How does an antibody grip a largely helical surface where charged side chains lie beside greasy ones? Covering hydrophobic groups pays, but burying a charge without a partner costs. That is the problem posed by this VRR-NUC domain-containing protein from Enterococcus raffinosus.

The target sequence: MQIETRKEGATSGDLRKLLENYGGLCWKVDSDAGVPDRFCGLPGWSFFAEVKKQGEEPRPLQRKQIERLHLLGLDAFSIAGKSGLEEFEQEYLANRFEKKEKTEVRLLDYPD

The starting antibody Fv: VH: QVQLRESGPGLVKPSQTLSLTCTVSGDSITNLYYYWNWIRQRPGRGLEWIGYIGVNGIIKYNPSLRSRIAISLETAKNQLSLRLSSVSAADTAIYYCARMKLDFEPFRPLNRIDFWGQGTLVTVSS VL: DIQMTQSPSSLSASVGDRVTITCRASHNVGRNLNWYQQKPGKAPKLLIYAASKLQSGVPSRFSGSGSRTDFTLTISSLQPEDFAAYYCQQGSNLPYTFGQGTRLEIK

Here is the predicted structure of the unmutated complex.
């Protein structure tokens, strides 16, 4: 199924789900060219982020905007692929925040 | 060539304030890519980061010392300073000022302390 | 705070030896790991940054490797001027923290 192949690549939706697992949020923002298109928050911490394909680097304008944000003391990340999301989690989330536990809700397979 | 030199009293009495100045030559402390650090080395305890300041107004302190530290820049003299209040014998150390450079690879925040001053010994004693 | 543990604490070696020093972080620091050399009575000097990048002016016999929690500094052929203390330092989380150091002594 083509949708499943597309979803195995890292997406901004995967970033949102990851952050939600740590009690965070991730909003799409419409801003100037090159600015990361997600604004994300966790308790006491906010940052800009974008998810790129595995092996992809930010374009020159994106690189410049990320650097400008950092020079202002604002965090911004360009996260490449599934491996990039895993490294981001391990470096920035797992050490600092508690992962949420799922609440199980059982549903019957047969509609009545 | 950038050079950093610490200066200040070598002896401070307990409960007083330790004051140090670091003079930077060969570079401007107003460069946006640099943060200016204080680091100390206590006998037998190794290296301890105290804090940093950038010209952009960002200041960060080691939480273990935060209530006693003040770091500032005096840009007209190309200097940074450290004040550490209410000192005790545990504050006896060699104090270094140091330049930290920001790096971005691959577009994640990285840093390195690429130049250190020679260090100045401060002894806290009655 | 992220604890940085170096092994060994001290090491005796001869000129020409290959020397390996390890550094373990208590938490994932990515590649934000630096190595410093300190000679007696002197300030630390940066050798390696970003885990594996050689600082300008540092001889190529020094190299670094590793990521996440386990890092290695290697001196491929020890020279007389390399007898010193070596420190790793993480730059990922505040406060920045250093390993306890490794003393490299002449055998």
């Amino acid at each position: 199924m083509q949708i499943e192949t597309r979803k195995e690549g890292a997406t901004s939706g995967d970033l949102r789900k990851l952050l939600e697992n740590y009690g965070g949020l991730c909003w799409k923002v419409d801003s100037d060219a090159g600015v990361p298109d997600r604004f994300c928050g966790l308790p006491g911490w906010s940052f800009f982020a974008e998810v790129k394909k595995q092996g992809e680097e930010p374009r020159p304008l994106q690189r410049k905007q990320i650097e400008r944000l950092h020079l202002l003391g604002l965090d911004a990340f360009s996260i490449a692929g599934k491996s990039g999301l895993e490294e981001f989690e391990q470096e920035y989330l797992a050490n600092r925040f508690e992962k949420k536990e799922k609440t199980e809700v059982r549903l019957l397979d047969y509609p009545d | 060539q950038v050079q950093l030199r610490e200066s200040g009293p070598g002896l401070v009495k307990p409960s007083q304030t330790l004051s140090l100045t670091c003079t930077v030559s060969g570079d401007s402390i107003t460069n946006l890519y640099y943060y200016w650090n204080w680091i100390r080395q206590r006998p037998g305890r190794g290296l301890e980061w105290i804090g940093y300041i950038g010209v952009n107004g960002i200041i960060k302190y080691n939480p273990s010392l935060r209530s006693r530290i003040a770091i500032s820049l005096e840009t007209a003299k190309n200097q940074l300073s450290l004040r550490l209040s209410s000192v005790s014998a545990a504050d006896t150390a060699i104090y270094y000022c140091a330049r930290m450079k920001l790096d971005f690879e691959p577009f994640r925040p990285l840093n390195r302390i690429d130049f250190w001053g020679q260090g100045t010994l401060v002894t806290v004693s009655s | 705070d992220i604890q940085m543990t170096q092994s060994p604490s001290s090491l005796s070696a001869s000129v020409g030896d290959r020397v390996t020093i390890t550094c373990r972080a208590s938490h994932n620091v990515g590649r934000n790991l630096n190595w410093y050399q300190q000679k007696p009575g002197k300030a630390p000097k940066l050798l390696i940054y970003a885990a594996s990048k050689l600082q300008s002016g540092v001889p190529s016999r020094f190299s670094g490797s590793g990521s996440r929690t386990d890092f290695t500094l290697t001196i491929s052929s020890l020279q007389p001027e390399d007898f010193a203390a070596y420190y790793c330092q993480q730059g990922s989380n505040l406060p920045y923290t250093f390993g306890q150091g490794t003393r490299l002594e002449i055998k």

All structures and effects on binding are computed, a model's judgement of the interface rather than a measurement. Numbering runs sequentially along each chain, without an antibody scheme. Binder residues are marked heavy or light, and the rest are the target's.

At the outset, the heavy chain meets E67, H70 and L71 on one target helix and reaches P58, F77 and E91. The light chain lies along E87, Q90, E91, N95 and R96. Each trial edits the best design so far, the template.

## Trial 1: heavy I58L and P109G

After heavy I58L and P109G, does predicted binding go down? Yes, it does. In the template, heavy I58 in CDR-H2 grazes L72 and G73, while heavy P109 in CDR-H3 rests on H70 and F77. The variant has no reliable pose. Losing proline's ring may cost packing and rigidity, but the two edits cannot be separated.

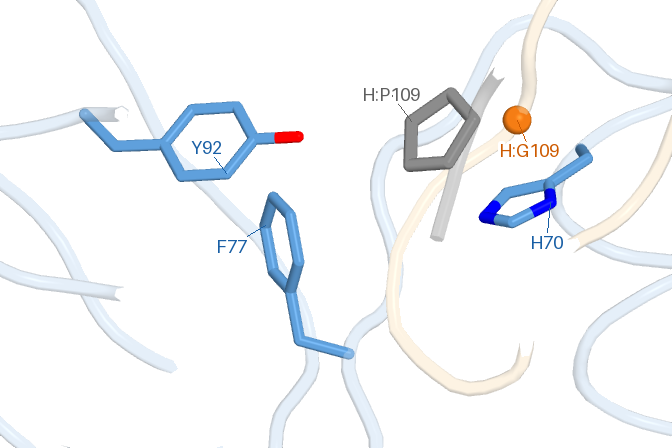
Heavy P109G near H70, F77 and Y92, with the old side chain gray, the new one orange and target residues blue. Each close-up shows one of several predicted models, with close polar atoms joined by dashes; the text follows the consensus of the predictions, so the two can differ.

## Trial 2: heavy N56S

With heavy N56S, is the binder expected to hold more firmly? No, less firmly. Heavy N56, in CDR-H2, hydrogen-bonds to the backbone of L71. Serine may be too short to do so, though the variant's pose is too uncertain to show it.

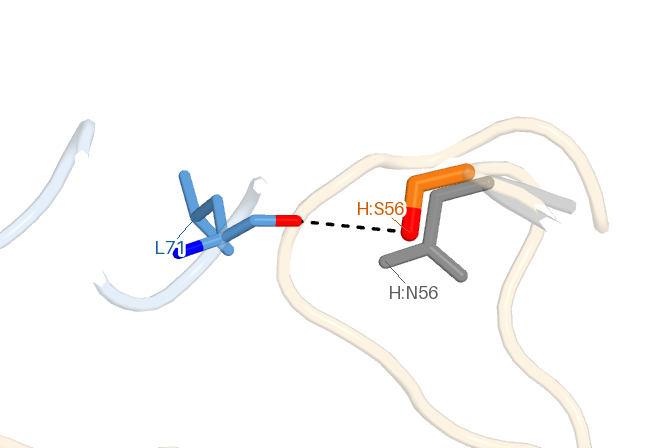
Heavy N56S beside target L71.

## Trial 3: light N28Y

What does light N28Y mean for modelled binding? It enhances it. The CDR-L1 asparagine lies against Q90 and E91, and its backbone hydrogen-bonds to N95. Tyrosine loses that bond but extends the packing to E87, while the backbone of light S92 gains a bond to R96. A broad ring plausibly covers the carbon stems of these polar side chains better. The edit enters the template.

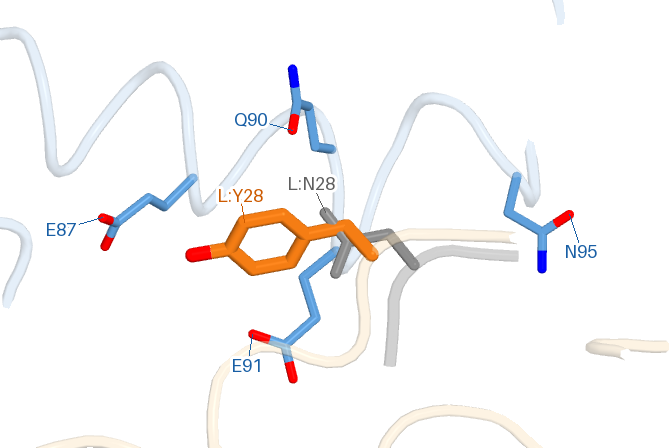
Light N28Y with target E87, Q90, E91 and N95.

## Trial 4: heavy R108G

Is the computed effect of heavy R108G on affinity positive, negative or null? Positive. This CDR-H3 arginine forms a salt bridge with E91 and leans on Y92, whereas glycine only brushes F77 and Y92. The lost contacts do not explain a gain. Perhaps the loop settles more easily without a bulky charged group. This edit is also kept.

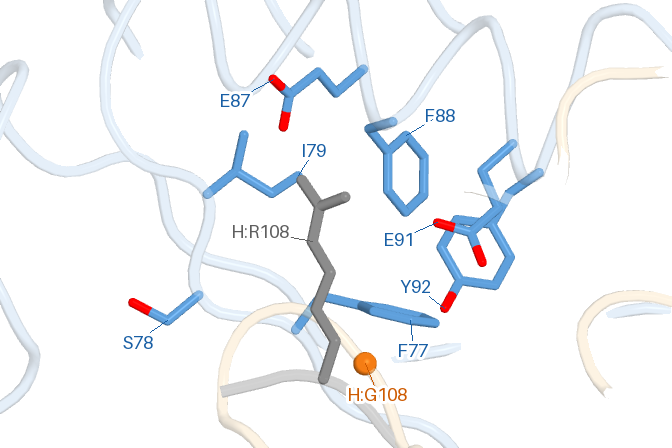
Heavy R108G among target residues including F77, E91 and Y92.

## Trial 5: heavy P106S

Does heavy P106S lower predicted binding? Yes, it falls. In the template, heavy P106 in CDR-H3 nestles against P58 and R63 and makes a backbone-to-backbone hydrogen bond with the strand residue S78. Serine keeps no lasting contact. Proline probably supplies both a nonpolar surface and a bend that presents the backbone to the strand.

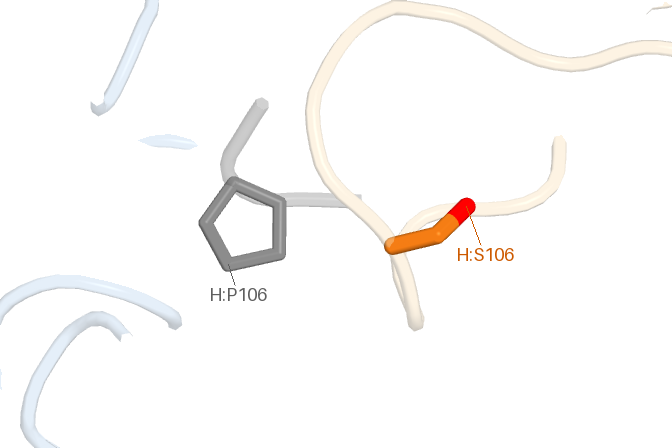
Heavy P106S, with the old binder laid onto the new pose and no target residue close enough to draw.

## Trial 6: light Y28H

Would light Y28H give a firmer modelled grip? No, about the same. Tyrosine covers E87, Q90 and E91. Histidine still covers the latter two and hydrogen-bonds to E87, apparently an even trade of surface for a polar bond. The template keeps tyrosine.

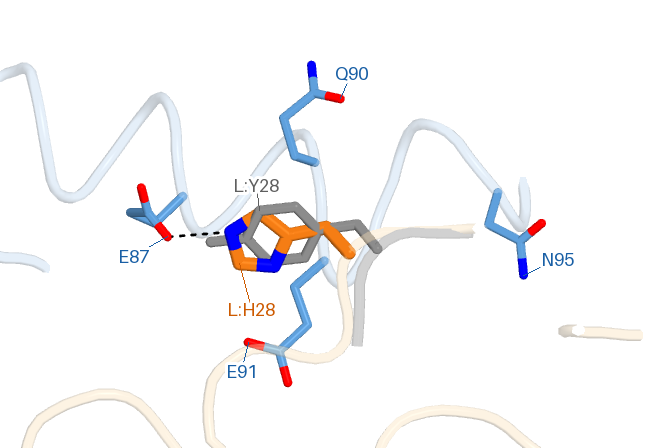
Light Y28H with target E87, Q90, E91 and N95.

## Trial 7: heavy F107Y

What follows from heavy F107Y? Reduced binding, by prediction. This CDR-H3 phenylalanine sits against F88 in the template. Tyrosine meets A80 instead, and heavy P109 picks up F77. The added hydroxyl may suit the hydrophobic spot poorly, moving the ring from a large aromatic partner to a small aliphatic one.

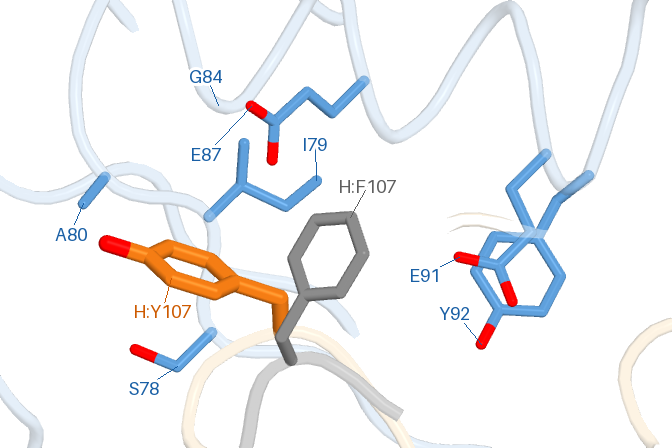
Heavy F107Y among target residues including S78, A80 and Y92.

## Trial 8: heavy N56S

On the present template, is the expected effect of heavy N56S positive, negative or null? Strongly negative. Asparagine's hydrogen bond to the L71 backbone disappears, and serine scarcely reaches that residue. Heavy F104 also loses its packing on H70. The amide seems to have the length needed for a bond that steadies neighbouring contacts.

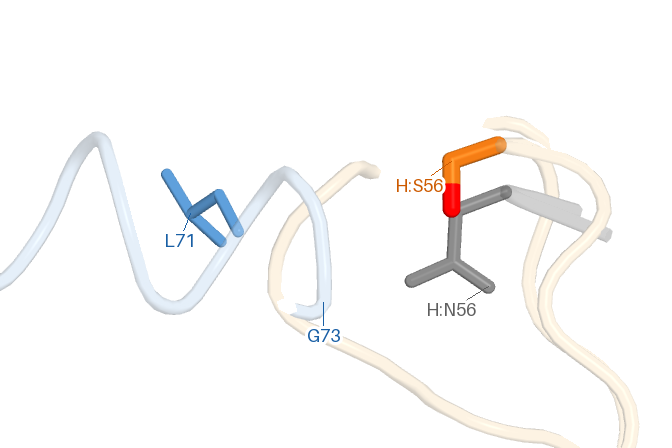
Heavy N56S near target L71 and G73.

## Trial 9: heavy Y33G

After heavy Y33G, does computed binding drop? No, it stays about level. The CDR-H1 tyrosine hydrogen-bonds to E67 and lies across E67 and L71, while glycine just skims L71. New packing may compensate: heavy L32 meets L71, heavy N56 meets L72 and heavy P109 meets F77. The template is unchanged.

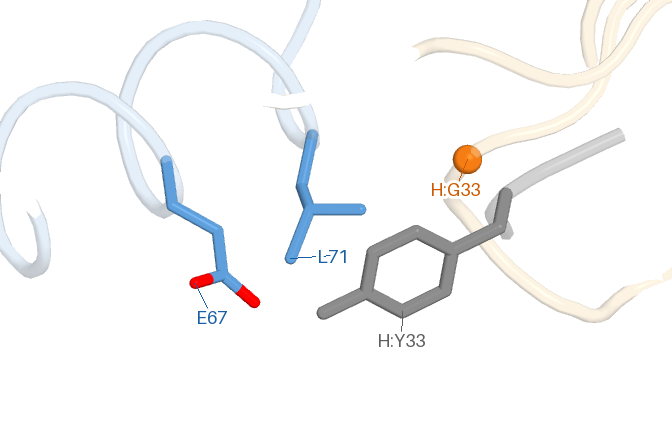
Heavy Y33G beside target E67 and L71.

## Trial 10: light Y28F

Is light Y28F predicted to tighten the hold? No, it is about as firm as before. Phenylalanine covers E87, Q90 and E91 just as tyrosine does, although heavy Y33 loses its packing on E67. Together with the histidine result, this suggests that the ring matters more than the hydroxyl. Tyrosine stays.

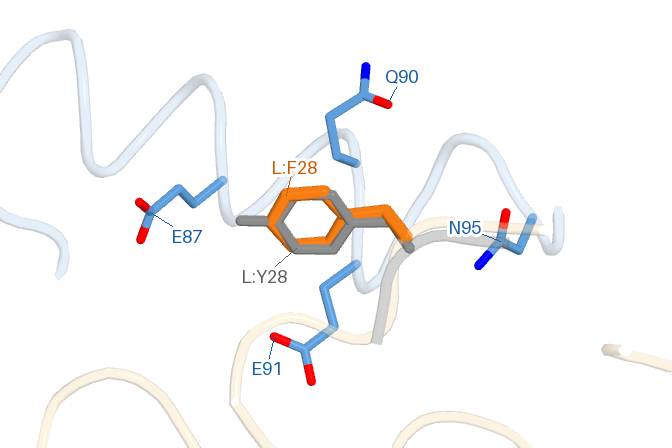
Light Y28F with target E87, Q90, E91 and N95.

## Trial 11: heavy Y33G and E105D

What is the consequence of heavy Y33G with E105D? Weaker modelled binding. Glycine again gives up the E67 contacts and most of the hold on L71, while heavy P109 gains F77. At heavy 105 in CDR-H3, neither acid touches the target consistently. Since heavy Y33G alone is neutral on this template, the shorter acid or the pairing probably carries the cost, though the contacts do not show how.

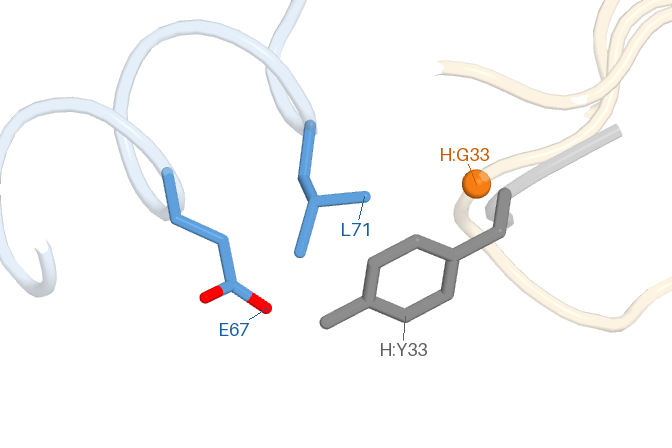
Heavy Y33G, one of the paired edits, beside target E67 and L71.

## Trial 12: heavy G54N and P106G

Are heavy G54N and P106G together positive, negative or null for predicted affinity? Negative. At heavy 54 in CDR-H2, asparagine bonds to the L71 backbone where glycine has no stable contact. Glycine at heavy 106, however, loses proline's contacts with P58, R63 and S78.

Heavy F107 takes over the S78 backbone bond, heavy Y35 bonds to the H70 backbone and heavy I58 meets L72, while light S92 releases R96. The new bonds apparently fall short of what is lost, although neither edit is isolated here.

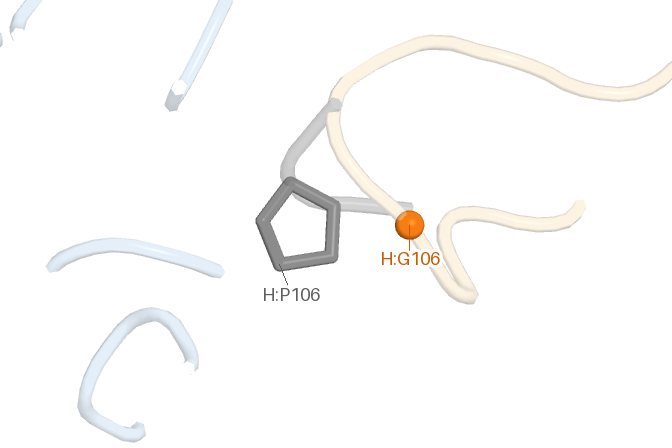
Heavy P106G, with the old binder laid onto the new pose and no target residue near enough to show.

## Trial 13: heavy G54N and M100D

With heavy G54N and M100D, does expected binding go down? No, it rises greatly. Neither heavy 54 nor heavy 100, in CDR-H3, contacts the target steadily before or after, and light S92 and light N93 lose their bonds to R96. The contacts leave the gain unexplained. A change in loop shape is possible, but neither edit can take the credit alone. Both enter the template.

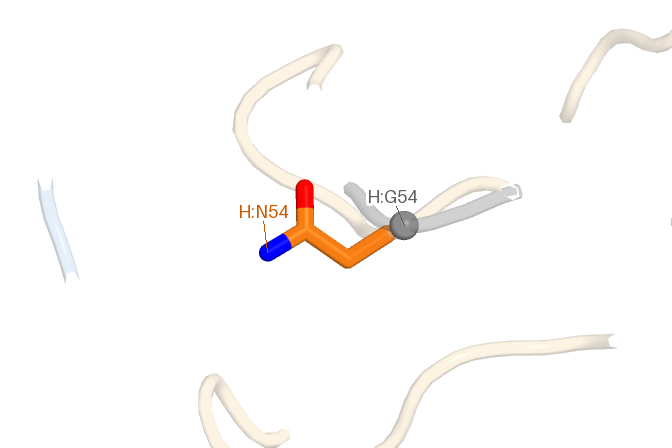
Heavy G54N, with no target residue close enough to draw.

## Trial 14: heavy I58N and P106G

Would heavy I58N with P106G hold the target more firmly in the model? No, far less firmly. Asparagine at heavy 58 touches G73 as isoleucine does, but glycine at heavy 106 again abandons P58, R63 and S78. Heavy Y35, heavy N54 and heavy F107 gain bonds to the backbones of H70, L71 and S78, respectively. The missing proline is a likely cause, though a polar group at heavy 58 may contribute.

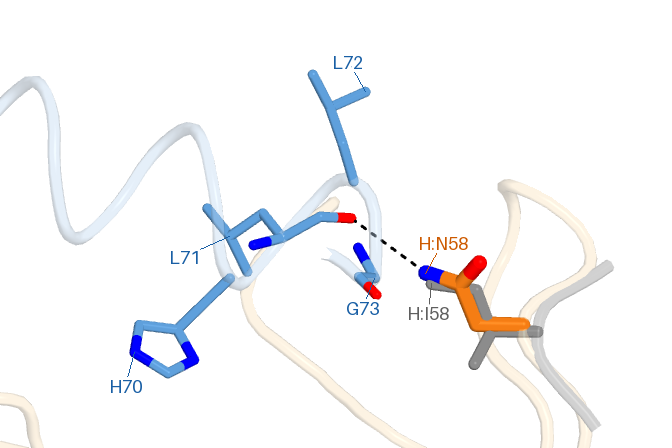
Heavy I58N near target H70, L71, L72 and G73.

## Trial 15: heavy Y33G and E105D

What do heavy Y33G and E105D do to this template? They sharply reduce computed binding. Glycine loses tyrosine's hold on E67 and only grazes L71, and aspartate loses glutamate's faint touch on R63. Heavy F104 shifts from H70 and L71 to R63, which heavy P106 lets go. The pair seems to dislodge CDR-H3 from its seat on the helix.

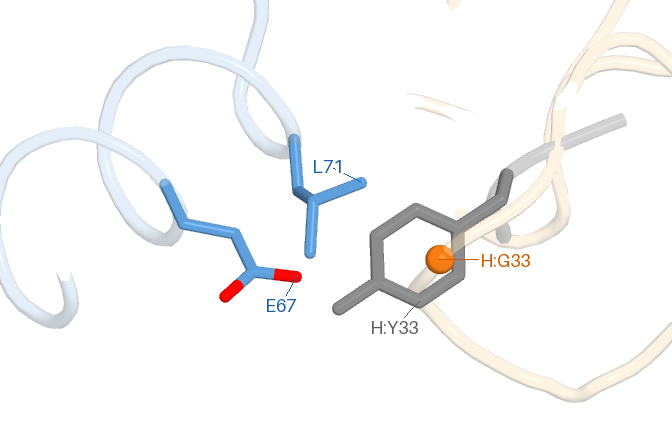
Heavy Y33G with target E67 and L71.

## Trial 16: heavy P106G and light V29N

Is the predicted effect of heavy P106G with light V29N positive, negative or null? Strongly negative. Of proline's contacts with P58, R63 and S78, glycine retains only a trace at P58. In CDR-L1, asparagine loses valine's slight contact with E91.

Light R68, in the framework, also loses its salt bridge with E87. Light Y28 gains packing on E87, and heavy Y35 and heavy N54 bond to the H70 and L71 backbones, apparently without making up the loss. Either edit could contribute.

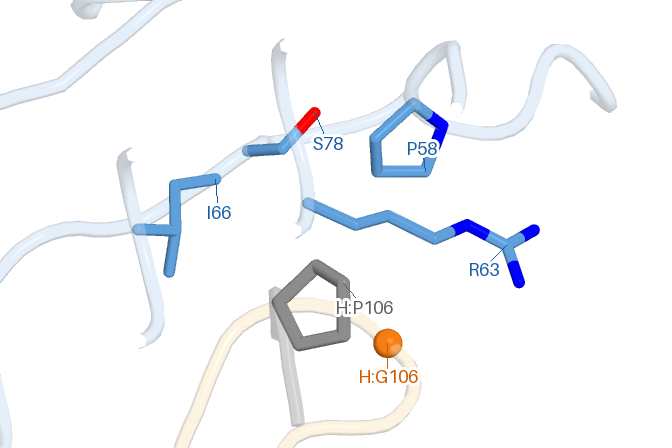
Heavy P106G near target P58, R63, I66 and S78.

## What does this target want?

The best design comes from trial 13 and carries light N28Y with heavy R108G, G54N and M100D. It is predicted to bind far better than the start, with moderate confidence in the interface.

Its sequence: VH: QVQLRESGPGLVKPSQTLSLTCTVSGDSITNLYYYWNWIRQRPGRGLEWIGYINVNGIIKYNPSLRSRIAISLETAKNQLSLRLSSVSAADTAIYYCARDKLDFEPFGPLNRIDFWGQGTLVTVSS VL: DIQMTQSPSSLSASVGDRVTITCRASHYVGRNLNWYQQKPGKAPKLLIYAASKLQSGVPSRFSGSGSRTDFTLTISSLQPEDFAAYYCQQGSNLPYTFGQGTRLEIK

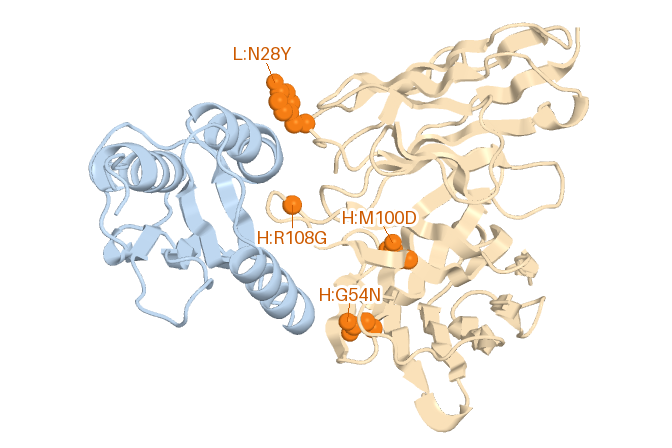
The final complex, with the target pale blue, the binder pale orange and side chains that differ from the start as orange spheres.

The predictions favor proline at heavy 106, against P58 and R63 with its backbone bonded to S78, and asparagine at heavy 56, reaching the L71 backbone. Heavy F104, heavy P109 and heavy Y33 cover the E67, H70 and L71 patch, although that tyrosine proves dispensable on its own in an earlier template. At light 28, an aromatic ring suits Q90 and E91, with tyrosine, phenylalanine and histidine about equal. Nearby, light R68 pairs with E87, light H27 bonds to N95, and light S92 and light N93 bond to E91.

The predictions also favor glycine over arginine at heavy 108, and heavy N54 with heavy D100 as a pair, for reasons the contacts do not reveal. They count against serine at heavy 56, a hydroxyl on heavy F107, heavy Y33G combined with E105D, and every tested variant that removes the proline at heavy 106 or 109. An extra hydrogen bond or salt bridge is no guarantee of better modelled binding here, and well-seated rings and loops appear to matter more.